An extended stretch of protein backbone poses a particular chemical problem for a binder. Its amide and carbonyl groups need hydrogen-bond partners in the proper register, while its side chains, pointing alternately to either side, need neighbors of suitable size and polarity. The site here was such a stretch, the C-terminal strand of a DUF1643 domain-containing protein from Lachnospira eligens, together with an adjacent helix. The binder was an 83-residue miniprotein. All structures and effects on binding were computed with a model rather than measured.

The target sequence was: MESKKEQLITEVVYQGNHTYEIKKTIDGFKGDKAILIGLYPTVDGDNITKIDSTQLHLINHMKELGLNEVRIMNLYSEVFDRKPTTSQLTYDKENFEYITQAVNTAGEYKLIIAYGSSHSSNKTTNTLKKNLLEAISNSKAKDRVYQISSVAKF

The starting binder was: QDDFETTIALAPAGEDLSASGLLDEAANREVERRAIAAARRRKRERGAPIYLAPLLFPDGKPYMVVFDRRGRILRRFPLRLKQ

Folding the sequences together gives this model.
Amino acid sequence: MESKKEQLITEVVYQGNHTYEIKKTIDGFKGDKAILIGLYPTVDGDNITKIDSTQLHLINHMKELGLNEVRIMNLYSEVFDRKPTTSQLTYDKENFEYITQAVNTAGEYKLIIAYGSSHSSNKTTNTLKKNLLEAISNSKAKDRVYQISSVAKF
Amino acid sequence: QDDFETTIALAPAGEDLSASGLLDEAANREVERRAIAAARRRKRERGAPIYLAPLLFPDGKPYMVVFDRRGRILRRFPLRLKQ
């Protein structure tokens, strides 16, 4: 019979009802670091121990993906009590600047695109995706861009 | 052959088509066979894991993509979408 202790550390960067980043760190595990960009946050500064389904899947696979730190950011920053409608998702310049600053200063971080094809008919979302991809293509991270996927392994 | 498994990986950035329903399975059967063969050959040559996924790239073109454990593309094979 053995026991083992391991720490998962959460840090949230927020202002009011906007969440700009949720950082997950596995203490004591060596690995790469990543910035992951999703669509919108569900965790705010009042309850940072809350784990939504996206965080759960990420946390469960971080070691398998070789990651000991993930900085979760989103195209939109505002947190709602319920799943937001497309019209509630509005552009936030401070959030876009937060993402681009992180991408440009994060050295060897991998960049994971996690927003997929969601809201593909929404003009604001499409403009955000385009502007973000353009910023990435002009950054040092342009060759370290990935997605998390279930794939065939040989 | 049966020397592959489904796993979670960091794949090249693109839209994952594997469960999309957008691919013309009949039109792509030979390309998929060729892609599997290429993945097996790369595995034998490198002695390291090789991955395969159907991805839609930002230019709007779909490919079956062979990539390494770091997400680097080794080969691409054009795929066809349903009409």
């Amino acid at each position: 019979m053995e026991s083992k202790k391991e720490q998962l550390i959460t840090e949230v960067v927020y202002q009011g009802n906007h969440t700009y980043e949720i950082k997950k760190t596995i203490d004591g595990f060596k690995g790469d670091k990543a910035i992951l960009i999703g669509l919108y946050p569900t965790v705010d500064g009042d309850n940072i121990t809350k784990i939504d389904s996206t965080q759960l899947h990420l946390i469960n696979h971080m070691k398998e993906l070789g990651l000991n730190e993930v900085r979760i950011m989103n195209l939109y920053s505002e947190v709602f009590d319920r799943k937001p409608t497309t019209s509630q998702l509005t552009y936030d310049k401070e959030n876009f600047e937060y993402i681009t600053q992180a991408v440009n200063t994060a050295g060897e971080y991998k960049l994971i695109i996690a927003y997929g094809s969601s809201h593909s008919s929404n003009k604001t979302t499409n403009t955000l995706k385009k502007n973000l991809l353009e910023a990435i293509s002009n950054s040092k991270a342009k060759d370290r861009v990935y997605q998390i996927s279930s794939v065939a392994k040989f | 052959q049966d020397d592959f498994e489904t796993t979670i990986a960091l794949a090249p950035a693109g839209e994952d088509l594997s469960a999309s329903g957008l691919l013309d399975e009949a039109a792509n059967r030979e390309v998929e066979r060729r892609a599997i063969a290429a993945a097996r050959r790369r595995k034998r040559e490198r002695g390291a894991p090789i991955y395969l996924a159907p991805l839609l790239f930002p230019d709007g073109k779909p490919y079956m993509v062979v990539f390494d454990r770091r997400g680097r593309i080794l080969r691409r094979f054009p795929l066809r979408l349903k009409q």

In the starting model, the binder's first and second strands both made backbone hydrogen bonds to the target's strand between Q147 and F154, and the binder's helix lay against target F154. Each round mutated the best design so far and was judged against it.

Round 1 made P12Q, and the binder was predicted to bind far worse. P12, at the end of the binder's first strand, had only grazed target V145 and Q147, and the variant could not be placed reliably on the target. Such light contacts did not explain the loss; proline's rigid ring may have helped to shape the backbone.

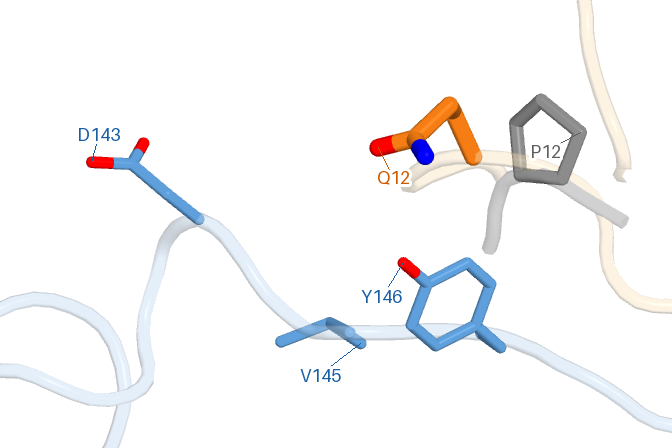
P12Q near target D143, V145 and Y146, with the old side chain gray, the new one orange and target residues blue, as in all the close-ups. Here and below, any dashes link polar atoms that lie close in one sampled model; only those that persist from model to model count as bonds in the text.

With E15I, in round 2, binding was expected to fall sharply. E15 sat in a binder loop, brushing target S117 and Q147, and the variant had no dependable binding mode. A branched hydrocarbon may have suited these polar surroundings poorly, although the contacts gave little evidence of a cause.

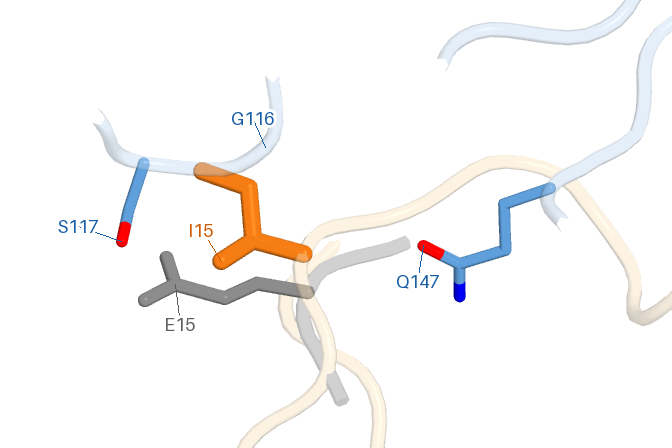
E15I with target G116, S117 and Q147.

Round 3 combined F4M+T7I+F67L, which was expected to lower affinity. The binder's F4 had rested on target A152 and F154, and its F67 on target V151. T7, in the first strand, had hydrogen-bonded to target E64. The variant, whose position remained uncertain, gave up aromatic rings and a hydroxyl together, so no single mutation could be blamed.

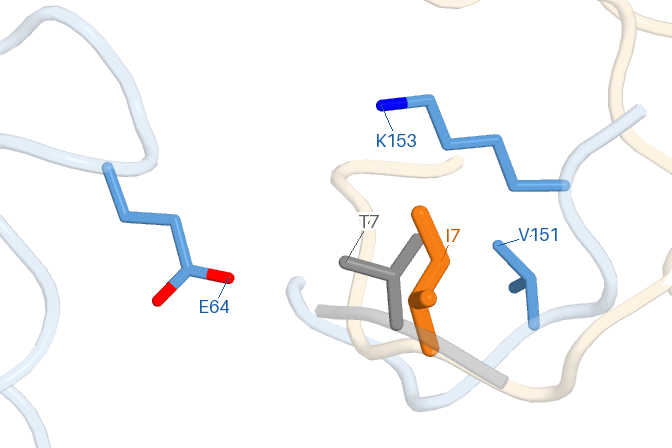
T7I with target E64, V151 and K153, the variant laid onto the earlier design's pose.

The F4Y variant of round 4 was predicted to engage the target more strongly than the starting design. In the binder's N-terminal loop, tyrosine lay against target A152 and F154 just as phenylalanine had. It kept the aromatic surface and added a hydroxyl, perhaps useful at a partly exposed edge, but no new contact accounted for the gain. F4Y was carried forward.

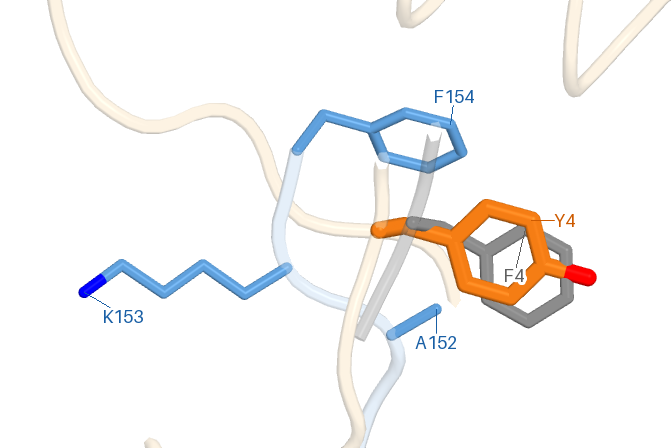
F4Y beside target A152, K153 and F154.

When I8L was made in round 5, the binder was predicted to bind about equally well. In this model I8, in the first strand, had touched target S150, whereas leucine also reached H61 and I148. Moving the side chain's branch point thus broadened its contacts without a clear benefit, and the mutation was not kept.

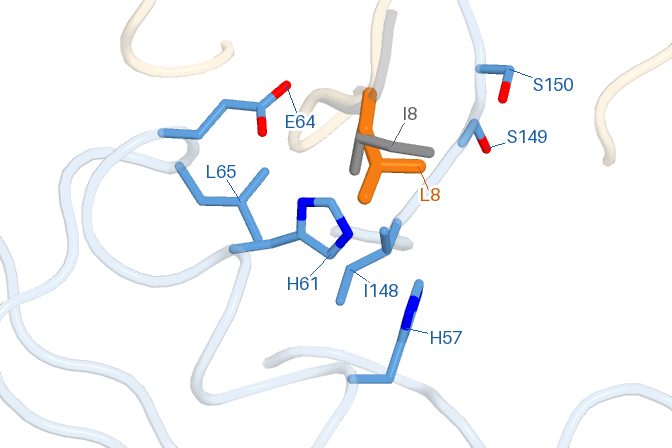
I8L among target H57, H61, L65, I148 and S150.

For A9Y, in round 6, predicted binding dropped far below that of the best design so far. The binder's A9 had paired through its backbone with target S149, and the variant could not be docked with confidence. A tyrosine ring probably needed more room than the paired strands allowed.

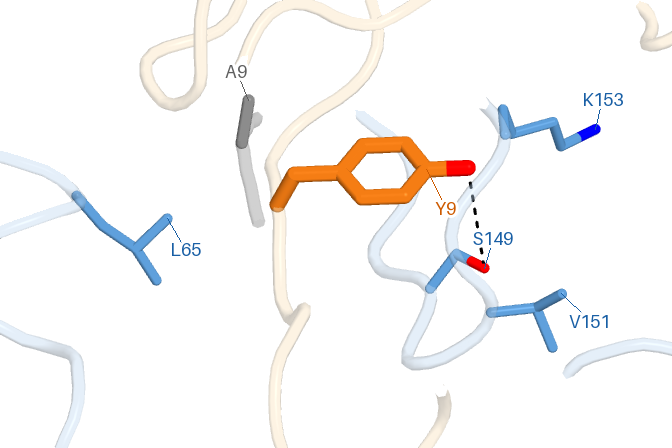
A9Y with target L65, S149, V151 and K153.

In round 7, F67Y was expected to lower affinity greatly. F67, in the binder's third strand, had made a hydrophobic contact with target V151, and no reliable complex emerged with tyrosine. The substitution that had helped at position 4 may here have buried a hydroxyl without a partner.

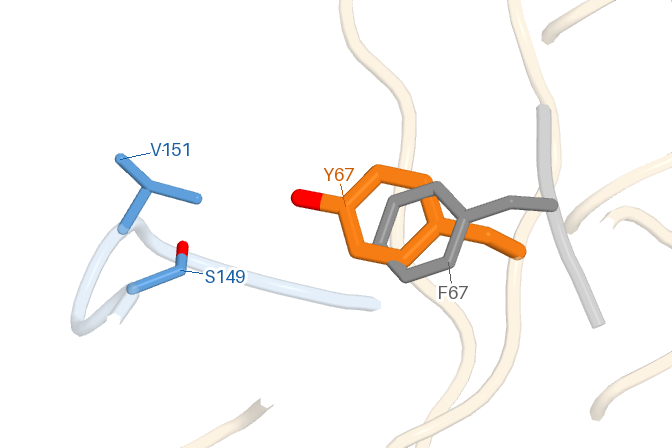
F67Y next to target S149 and V151.

The A9S+A11R+A39F variant of round 8 engaged the target far less strongly in the prediction, and its placement was unresolved. The binder's A9 and A11 had paired with the backbone of target S149 and Q147, while A39, in its helix, had touched target F154. Every replacement was larger than alanine, so crowding was plausible, though its source could not be identified.

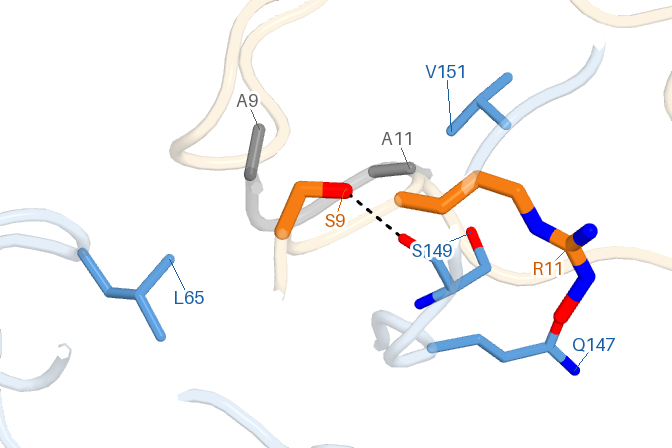
A11R and A9S with target L65, Q147, S149 and V151.

With T7F+L52A+R70E, in round 9, the binder was predicted to bind far worse. Its T7 had lain against target K153, and L52, in the second strand, against target F154. Its loop residue R70 had formed a salt bridge with target D32 and a backbone hydrogen bond to Y146, while sitting near the like-charged K110. The variant yielded no trustworthy structure; added bulk, lost hydrophobic surface and reversed charge could each have contributed.

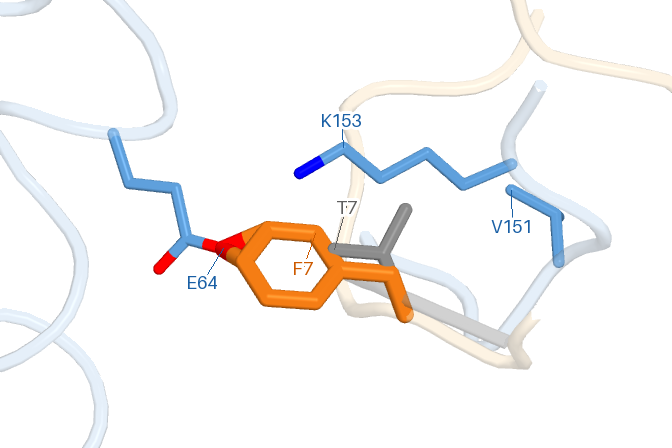
T7F with target E64, V151 and K153.

Round 10 introduced Y4F+T7P+L52M, and binding was expected to decrease steeply, with no settled binding mode. Y4F undid the earlier gain, and L52M put a more flexible chain beside target F154. The binder's T7 had paired with the backbone of target V151, and proline, lacking an amide hydrogen, was a likely disruptor of that pairing, though it was not tested alone.

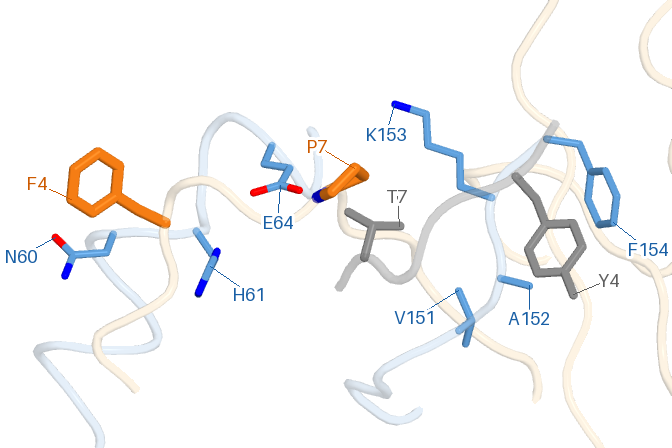
T7P and Y4F with target E64 and V151 through F154, the variant laid onto the earlier design's pose.

G14F, in round 11, was expected to lower affinity. This binder loop position kept its backbone hydrogen bond to target Q147, and the new ring reached target I136, S137 and V145. Elsewhere, binder E5 gained a salt bridge with target K153, but binder A13 lost its contact with target V145 and binder R70 its hydrogen bond to target Y146. Replacing a flexible glycine may have cost more in loop geometry than the ring repaid.

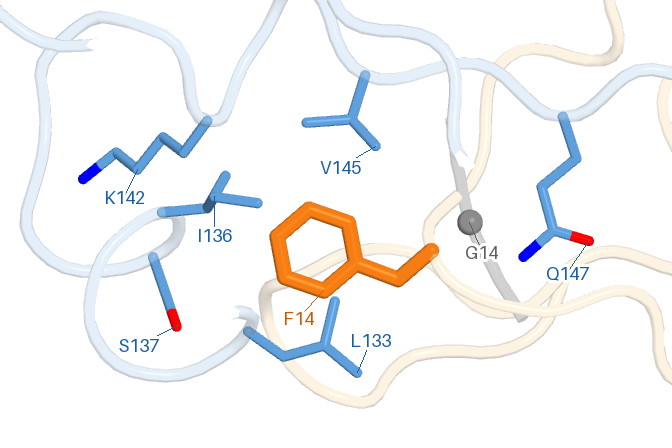
G14F with target I136, S137, V145 and Q147, the old binder laid onto the new pose.

The E5W+A39W+L52S variant of round 12 was predicted to engage the target much more weakly, and the model could not position it reliably. The binder's E5 had paired with the backbone of target K153, while its A39 and L52 had both touched target F154. Placing a bulky indole and a small polar group around that phenyl ring may have spoiled the fit, but the effects were inseparable.

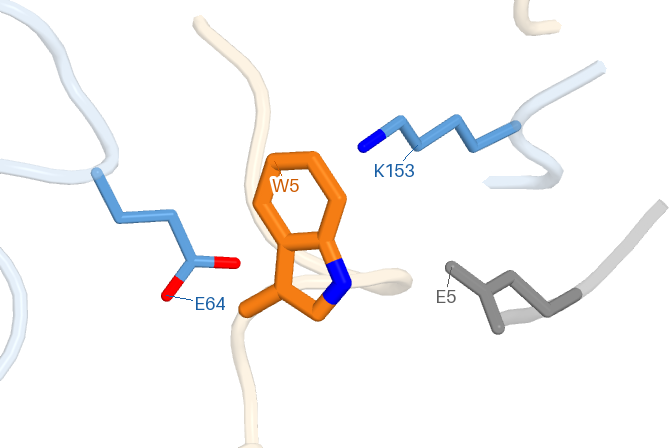
E5W with target E64 and K153, the variant laid onto the earlier design's pose.

When round 13 made T6L, the binder was predicted to bind about as well as before. T6, in the first strand, had skimmed target S150 and V151, and leucine likewise skimmed V151 and A152. The extra hydrocarbon apparently found little to bury against, and T6 stayed.

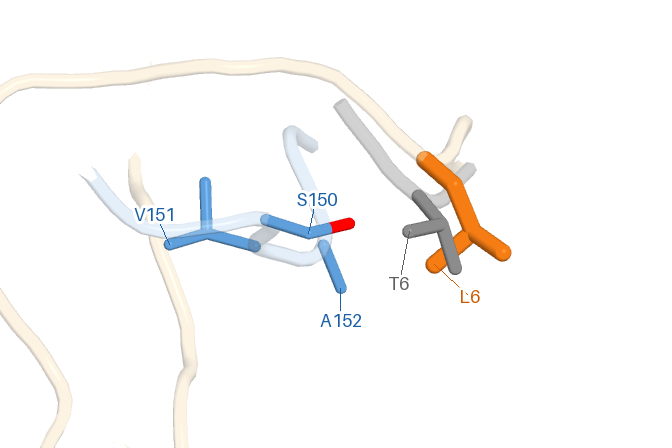
T6L near target S150, V151 and A152.

With A53L, in round 14, binding was expected to increase over the best design so far. A53, in the binder's second strand, had touched target V151; leucine also reached S149, probably filling space that a methyl group left open. Binder E5 gained a salt bridge with target K153, while backbone hydrogen bonds from binder A13 and R70 to target V145 and Y146, respectively, were lost. A53L was carried forward.

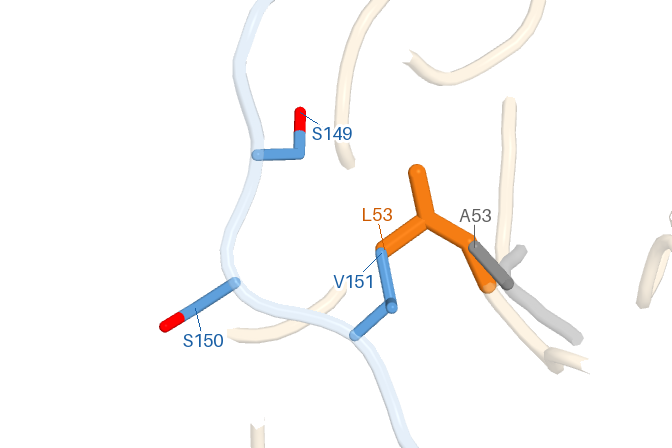
A53L with target S149, S150 and V151.

In round 15, I8L+D16S+Y63F was expected to raise affinity. Binder position 8 kept its contact with target H61 and exchanged S150 for the hydrophobic I148. Loop position 16 only brushed target Q147 and S149 with either side chain, and position 63, in the third strand, made no lasting target contact. Binder R70 regained its hydrogen bond to target Y146, while the salt bridge from binder E5 disappeared. Since I8L alone had been neutral in an earlier background, the gain could not be assigned to any one mutation. All three were carried forward.

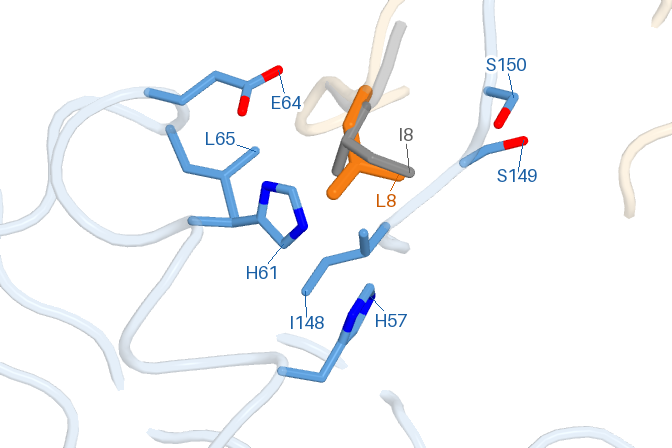
I8L among target H61, L65, I148 and S150.

The T7N variant of round 16 engaged the target far less strongly in the model. The binder's threonine had hydrogen-bonded to target E64, paired with the V151 backbone and rested against K153. Asparagine merely grazed target S149, S150, V151 and K153. Polarity alone was apparently insufficient: threonine combines a hydroxyl with a β-branched shape that favors a strand.

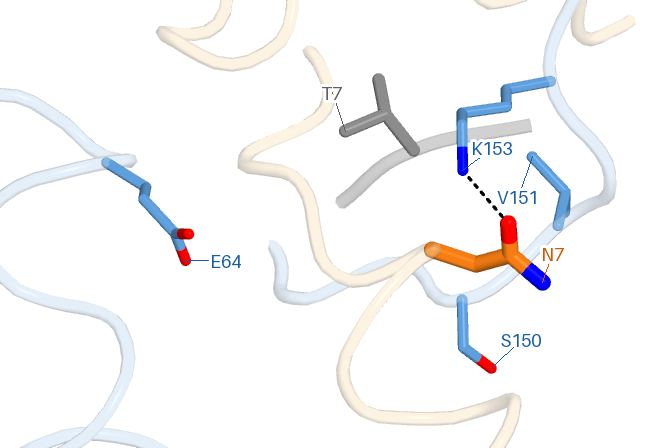
T7N with target E64, S150, V151 and K153.

When A13I was made in round 17, the binder was predicted to bind about equally well. Alanine in this binder loop had touched target V145, and isoleucine added I113, Y146 and Q147. There was evidently room for a larger group, but the wider contact brought no clear advantage, and A13 was retained.

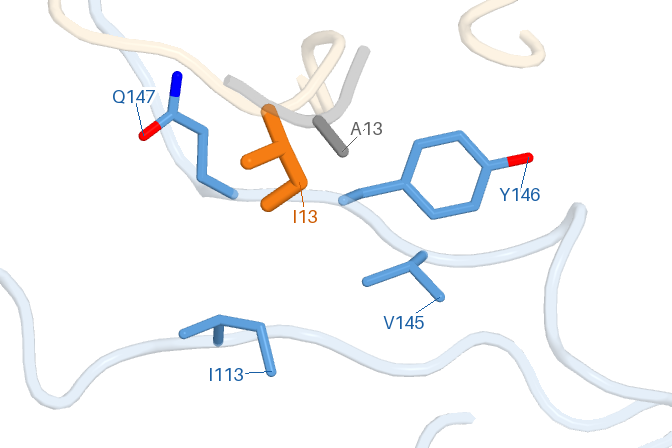
A13I with target I113, V145, Y146 and Q147.

For T6E+L10Q+P49A, in round 18, binding was expected to fall greatly, and no credible arrangement was found. The binder's T6 had been peripheral, its loop residue P49 had rested on target K153, and its L10 had nestled among target L65, I112 and Y146. Putting a polar amide into that hydrophobic cluster was a plausible cause, though the combination could not establish it.

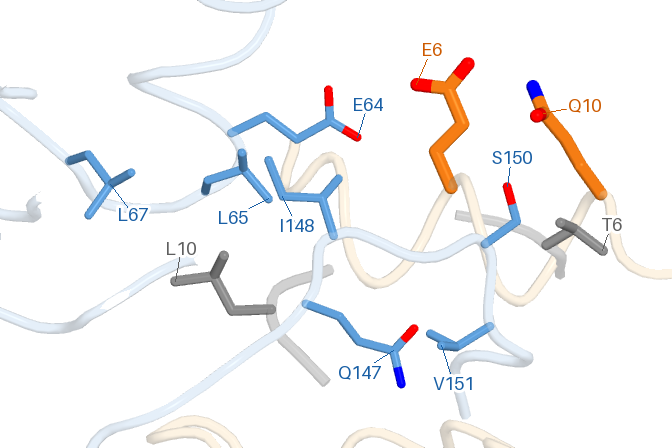
L10Q and T6E with target E64, L65, L67, I148 and S150, the variant laid onto the earlier design's pose.

D3E, in round 19, was expected to leave affinity essentially intact. Near the binder's N-terminus, aspartate had lightly touched target K153 and F154, whereas glutamate made no persistent contact. The charge was conserved at a position that seemed to contribute little, and the mutation was not kept.

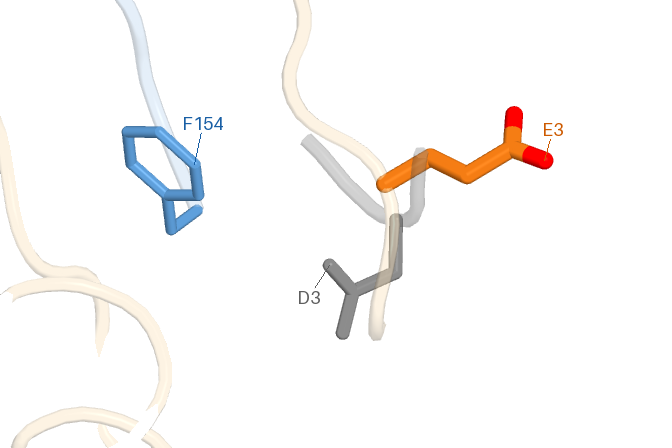
D3E near target F154.

The best design overall was that of round 15, carrying F4Y+I8L+D16S+A53L+Y63F. It was predicted to bind far better than the starting design, with a confidently modelled interface.

Its sequence was: QDDYETTLALAPAGESLSASGLLDEAANREVERRAIAAARRRKRERGAPIYLLPLLFPDGKPFMVVFDRRGRILRRFPLRLKQ

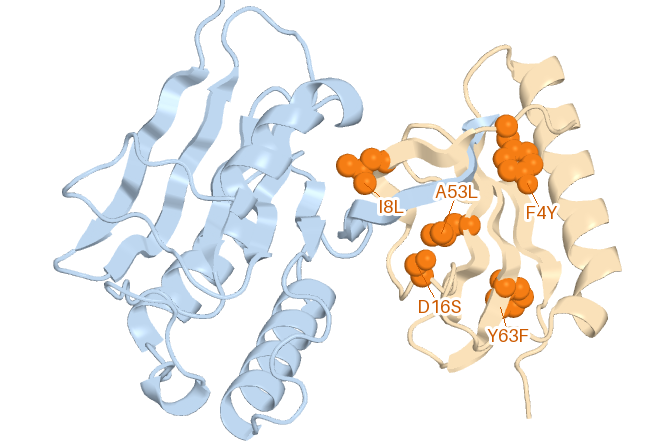
The whole final complex, with the target pale blue, the binder pale orange and the side chains that differ from the start as orange spheres.

For this target, the predictions favored a binder that satisfied the backbone of the C-terminal strand. Binder E5, T7, A9 and A11 paired with target K153, V151, S149 and Q147, and binder I50 and L52 with target F154 and A152. Along the first strand, the favored side chains were threonine at 7, with its hydroxyl toward target E64, leucine or isoleucine at 8, and a small alanine at 9. Leucine at 10 occupied the hydrophobic patch of target L65, I112 and Y146, although it was never varied alone.

The other contacts gathered around two hydrophobic target residues. F154 was surrounded by binder Y4, I36, A39, R40, K43 and L52, with tyrosine preferred to phenylalanine at 4. V151 was covered by binder Y51, L53 and F67, with leucine preferred to alanine at 53 and phenylalanine to tyrosine at 67.

The predictions argued against asparagine at 7, a large ring at 9 or 14, and the replacement of P12 by glutamine or E15 by isoleucine, even though those last two residues had little direct contact with the target. The substitutions tried alone at 3, 6 and 13 made little difference. Added contacts were no guarantee of better predicted binding; the favored design preserved the strand pairing and fitted its side chains to the space around it.